# Substitutions in a minibinder against HicB

The target was the pilus assembly protein HicB from Prevotella bivia.

Target sequence: MKKIVAIIEKGQDGGYAIYAADETIPVVADGLSEEETRQAFSNNLHEQALYIKEKTGMLPKWYDKKMEVEYRYDMSAFFLSFPFINATELARALGLNPSLLRKYKNGLAKASEKQKNMIQEEFDKIVNRLTLVKF

Starting binder sequence: EKEIPFGKVKYVKIRGRMVILRFEPPKKKDEASEALQEFEIRLKKKKIKYNIMRVKTSDGGYSYFIIIPRKDFEKIIERR

Backbone model:
Amino acid sequence: MKKIVAIIEKGQDGGYAIYAADETIPVVADGLSEEETRQAFSNNLHEQALYIKEKTGMLPKWYDKKMEVEYRYDMSAFFLSFPFINATELARALGLNPSLLRKYKNGLAKASEKQKNMIQEEFDKIVNRLTLVKF
Amino acid sequence: EKEIPFGKVKYVKIRGRMVILRFEPPKKKDEASEALQEFEIRLKKKKIKYNIMRVKTSDGGYSYFIIIPRKDFEKIIERR
Repeated sequence: MKKIVAIIEKGQDGGYAIYAADETIPVVADGLSEEETRQAFSNNLHEQALYIKEKTGMLPKWYDKKMEVEYRYDMSAFFLSFPFINATELARALGLNPSLLRKYKNGLAKASEKQKNMIQEEFDKIVNRLTLVKF
Repeated sequence: EKEIPFGKVKYVKIRGRMVILRFEPPKKKDEASEALQEFEIRLKKKKIKYNIMRVKTSDGGYSYFIIIPRKDFEKIIERR
């Protein structure tokens, strides 16, 4: 089963944009809401594959009818999606420099793959603890 | 010249190592085809690699995106 990684970003105009992480997959989408943009990206993958087949006679090698999209947030898009999460407090909970995480939130810096993996590991620990909470 | 050929481009977005240009929806289908061809000619003349993405619109027509490497887009806007 083929899986396509897609990056969700927030544009300067306030809208959402999604693009394939693999630069060889020429598919993007934009929209006013995250749900709209996710749906558009998925549809655009299929439409682009058909367009390429029309032009070249063959479906692109990245295309599979049963392919799945794994959406990953750009850090700024994450905070826009969860506005109740304070970047300074989250950074402290993750063991990160609050100033650096605020820069990621505001688009002033971009996390490396290594940094994103470290953040993901600590974030998962927090999520696991939250699932144990009862009211 | 530092001129940017945005007359028929709705917007420009920078995403990672790629620049995405969306053409404005045409008043007529013929206009969209001419604008796209003209921009392609400019890219080919500068030997810039690009991809075209075609998206079907709700009115049954098409909207086109051009996707080019960021490094090459900067060459387009920094012309002398």

Every structure and effect reported here came from computational prediction, not from measurement.

1. The first candidate changed R to M at binder position 54, and predicted binding was weaker. In the starting binder, this strand 4 arginine formed a salt bridge with target E54, lay against target Y51 and made a backbone hydrogen bond to target Q48. Methionine cannot form a salt bridge, which may have mattered, but the candidate could not be placed reliably on the target. The starting sequence remained the working design.

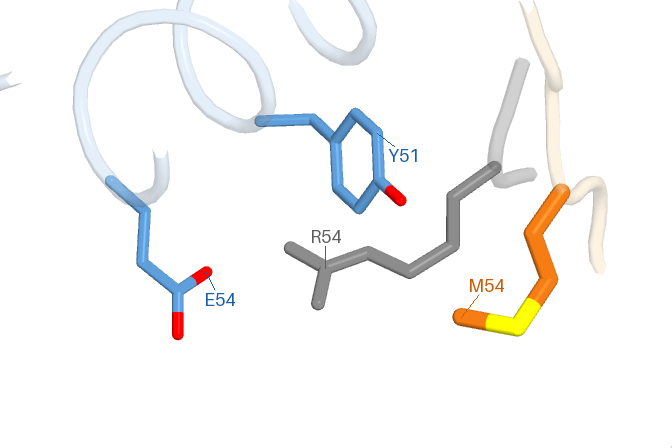
R to M at binder position 54 near target Y51 and E54, with the old side chain in gray, the new one in orange and target residues in blue. Here and below, any dashes link polar atoms that lie close in one sampled model; the text goes by what most predictions agree on, which may be fewer bonds.

2. Changing M to I at position 53 and R to Y at position 54 was predicted to diminish binding greatly. Binder M53, also on strand 4, had rested against target V27, V28 and Q48. Branching at one position and loss of charge at the next could each have disturbed this strand, but the binding geometry was too uncertain to tell. Neither substitution was kept.

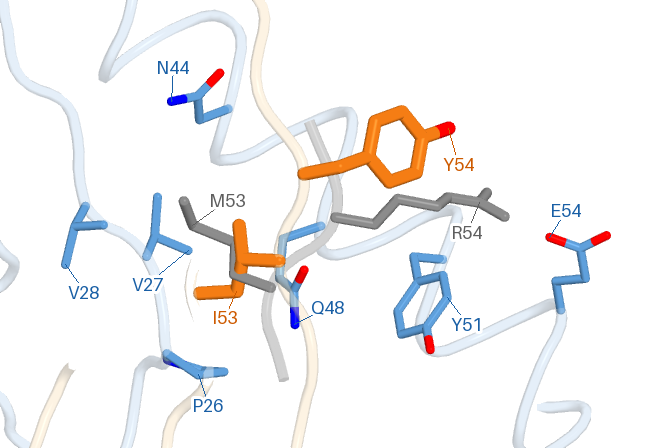
M to I at position 53 and R to Y at position 54, with target residues including V27, V28, Q48, Y51 and E54.

3. With R to E at position 17, I to M at position 20, R to P at position 22 and M to E at position 53, predicted affinity was about unchanged. Binder loop residue 17 lost its salt bridge to target E23, M20 preserved the contact with target V28, and position 22 had no lasting contact in either form. Binder E53 still met target V27 and Q48 and added a hydrogen bond to the V28 backbone. Gains and losses may have balanced as the binder shifted on the target. The working design stayed as it was.

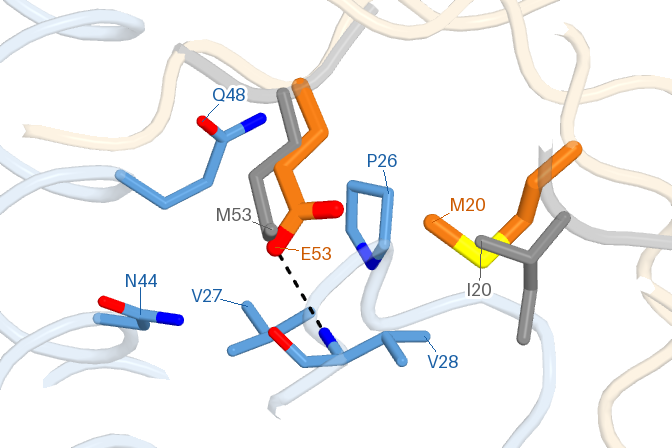
M to E at position 53 and I to M at position 20, with target P26, V27, V28, N44 and Q48.

4. Substituting I to H at position 14 and F to E at position 65 left the modelled interaction much the same. Binder residue 14, on strand 2, only grazed target E9 before and after. On strand 5, glutamate gave up most of the contact that F65 had with target V28, suggesting that this contact contributed little. The pair was not adopted.

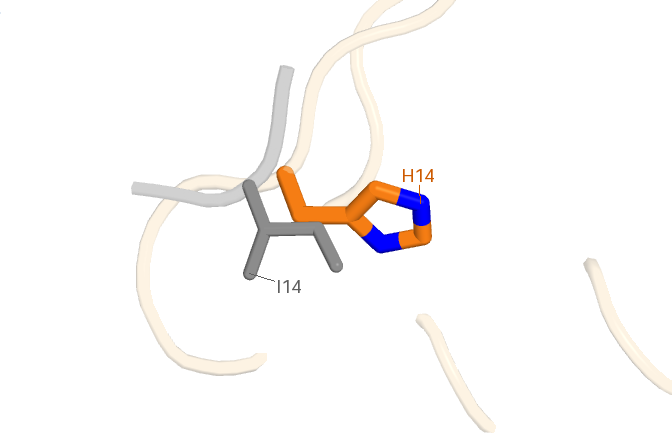
I to H at position 14, with no target residue near enough to be drawn.

5. This candidate combined Y to F at position 11, I to K at position 14, R to K at position 17 and R to K at position 54, and predicted affinity decreased sharply. Binder Y11 and I14 had made little or no target contact, whereas R17 and R54 had paired with target E23 and E54. Lysine retained their charge, yet no dependable complex emerged. Arginine's reach and broader hydrogen bonding may have mattered, though no single substitution could be blamed, and all were dropped.

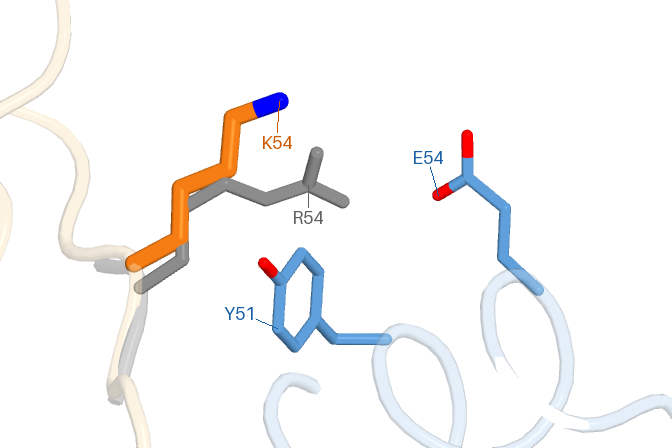
R to K at position 54, with target Y51 and E54.

6. After R to K at position 15, M to G at position 53, F to M at position 65 and I to A at position 67, the modelled interaction got much weaker. Binder R15 had lain against target A17 and Y19, while M53, F65 and I67 together covered target P26, V27 and V28. Glycine and alanine probably removed much of the cover for this nonpolar patch, but the candidate had no trustworthy placement to confirm it and was set aside.

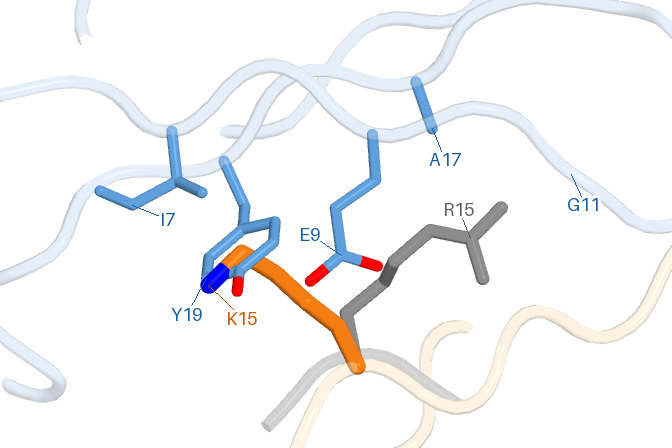
R to K at position 15, with the candidate overlaid on the working design's pose beside target I7, E9, G11, A17 and Y19.

7. On its own, R to I at position 54 was predicted to diminish binding. Like methionine, isoleucine offered nonpolar surface for target Y51 but no charge for target E54, and the binder's position again became uncertain. Hydrophobicity alone seemed insufficient here, and the arginine stayed.

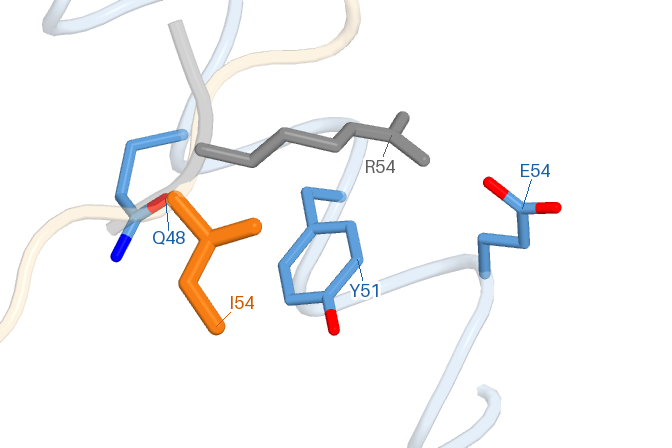
R to I at position 54, with target Q48, Y51 and E54.

8. For I to Y at position 67, predicted binding was weaker. Binder I67, on strand 5, had sat against target P26. A larger ring with a polar tip may have fitted poorly beside that loop, although no reliable arrangement was found to show it. The working design kept isoleucine.

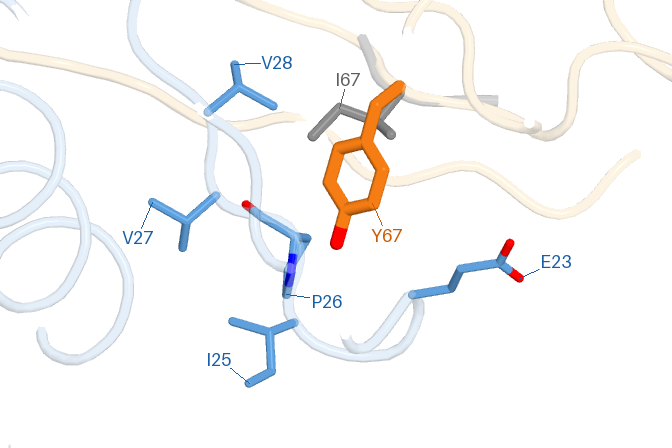
I to Y at position 67, with the candidate overlaid on the working design's pose beside target E23, I25, P26, V27 and V28.

9. Pairing R to E at position 17 with F to Y at position 65 made no appreciable difference to predicted affinity. The salt bridge to target E23 and the ring's contact with target V28 both disappeared. As in candidates 3 and 4, these interactions appeared dispensable. Neither substitution was carried forward.

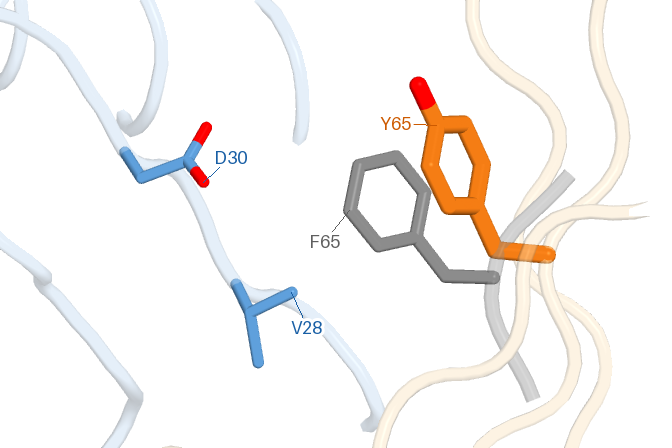
F to Y at position 65, with target V28 and D30.

10. When I to Y at position 52 accompanied M to H at position 53, predicted affinity decreased. Binder I52 had touched target Y51 and made a backbone hydrogen bond to target Q48, next to the contacts of M53. The new rings may have disrupted the fit of strand 4, but their effects were not separated and their contacts could not be established. The working design was unchanged.

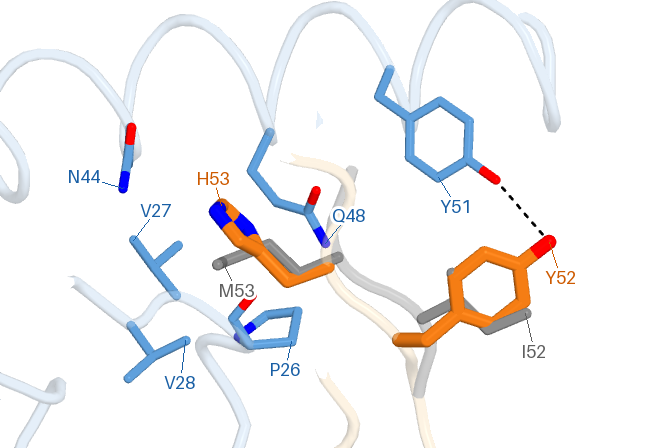
I to Y at position 52 and M to H at position 53, with target P26, V27, V28, N44, Q48 and Y51.

11. Changing M to W at position 18 and K to E at position 44 was predicted to boost binding. On strand 3, binder M18 had only brushed target E23, whereas the broad tryptophan ring met target Y19, E23 and V28. Binder R17 gained hydrogen bonds to the backbone of target A20 and A21, and binder R15 traded contact with target Y19 for a salt bridge to target D13. Binder position 44, in helix 1, made no lasting contact either way, so tryptophan was the likelier cause, though it was not tested alone. Both substitutions entered the working design.

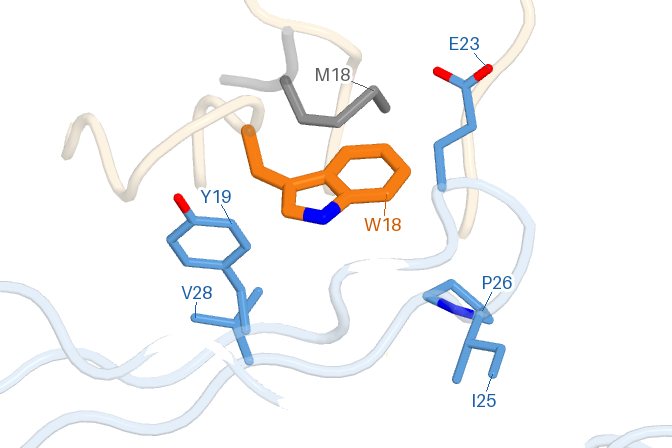
M to W at position 18, with target Y19, E23, I25, P26 and V28.

12. With D to N at binder position 30, the modelled interaction got stronger. This loop residue lost its negative charge but had no persistent contact with the target before or after. Binder W18 newly reached target P26, but the contacts did not explain how the substitution led to that. N30 joined the working design.

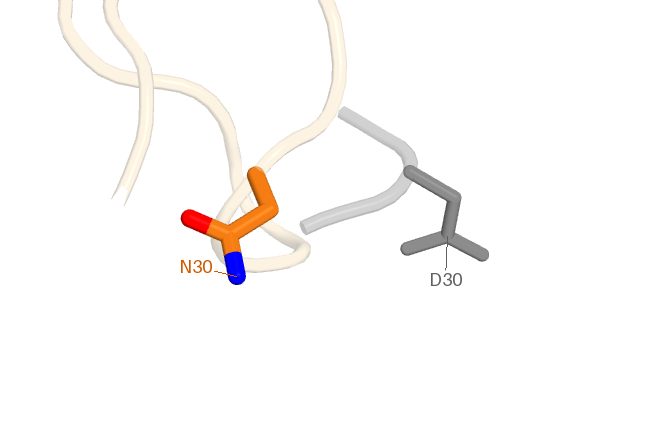
D to N at binder position 30, with the earlier binder overlaid on the new pose and no target residue near enough to be drawn.

13. The next candidate carried R to I at position 15, M to H at position 53, V to I at position 55 and I to L at position 67, and predicted affinity increased. On strand 2, binder I15 gave up salt bridges to target D13 and D30 but lay across target A17, Y19, V28 and D30, a largely nonpolar surface suited to isoleucine. Binder H53 contacted target V27, N44 and Q48 and hydrogen bonded to Q48 and the V28 backbone, adding polar interactions that methionine had lacked. Binder I55 settled against target N44, which valine had only skimmed, and L67 maintained the contact with target P26. Elsewhere, binder K13 gained a salt bridge to target D13, G16 a backbone hydrogen bond to target E9, and K56 a contact with target E47. No substitution could take sole credit, but the fit of H53 suggested that candidate 10 had suffered from Y52 or from its different surroundings. All four were carried forward.

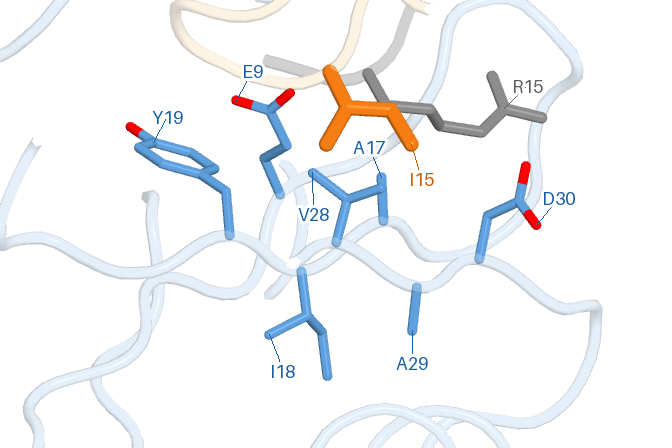
R to I at position 15, with target residues including A17, Y19, V28 and D30.

14. Substituting S to T at position 63 left predicted binding about level. Neither side chain on strand 5 engaged the target steadily, and the loss of binder Y62's contact with target E47 had no evident cost. Serine was retained.

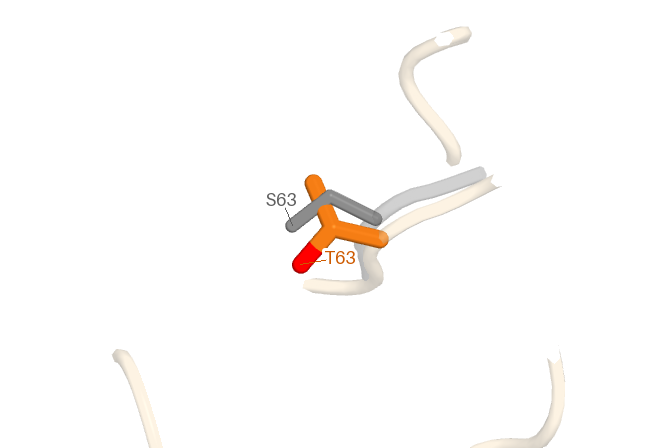
S to T at position 63, with no target residue near enough to be drawn.

15. R to K at position 54, this time alone, made the modelled interaction weaker. Lysine still met target Y51 and paired with target E54, but it lost the backbone hydrogen bond to target Q48 and a second salt bridge that arginine by now made to target E47. Binder H53 also lost its bond to the target V28 backbone, and binder K56 and Y62 left target E47, although L67 gained contact with target V28. Arginine's longer, forked side chain probably held the strand in place by spanning both glutamates, and it stayed in the working design.

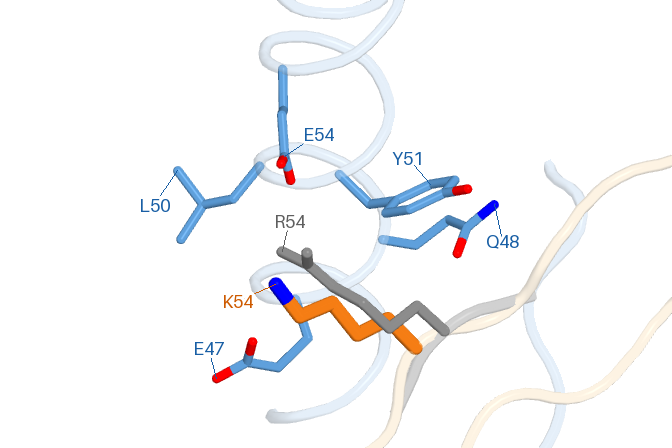
R to K at position 54, with target E47, Q48, L50, Y51 and E54.

16. After Y to F at position 64, predicted affinity was essentially the same. Both rings on strand 5 leaned on target Y51, so the hydroxyl seemed unnecessary. The backbone hydrogen bond from binder G16 to target E9 disappeared without a clear penalty. The substitution was not kept.

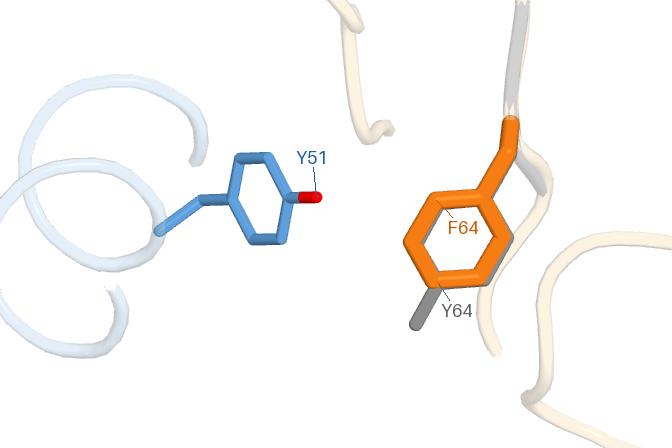
Y to F at position 64, with target Y51.

Candidate 13 was the best design overall, with far stronger predicted binding than the start. It differed from the starting binder in carrying I15, W18, N30, E44, H53, I55 and L67.

Final binder sequence: EKEIPFGKVKYVKIIGRWVILRFEPPKKKNEASEALQEFEIRLEKKKIKYNIHRIKTSDGGYSYFILIPRKDFEKIIERR

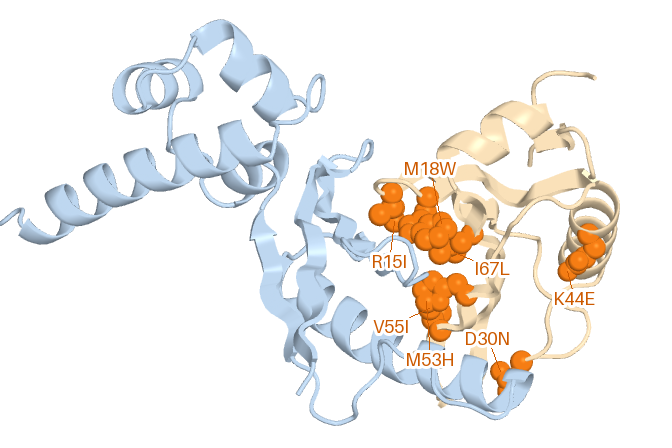
The whole final complex, with the target in pale blue, the binder in pale orange and the side chains that differ from the start as orange spheres.

Against the target helix bearing N44, E47, Q48, Y51 and E54, the predictions most clearly favored arginine at binder position 54. Beside it they favored isoleucine at 52 and, as part of a group of substitutions, a hydrogen-bonding histidine at 53 and isoleucine at 55, while either aromatic ring tried at 64 served against target Y51. Over the target patch of A17, Y19, P26 and V28, they favored nonpolar cover from isoleucine at 15, tryptophan at 18 and an aliphatic residue at 67, with binder K13 pairing with target D13 and D30 at the edge. These gains also came in combinations, whereas binder N30 helped alone for no clear reason. Binder positions 14, 17 and 65 tolerated some changes in the starting design, as did 63 later. The predictions argued against replacing R54, even with lysine, and against tyrosine at 67. Less certainly, they disfavored tyrosine at 52 and very small residues at 53 and 67.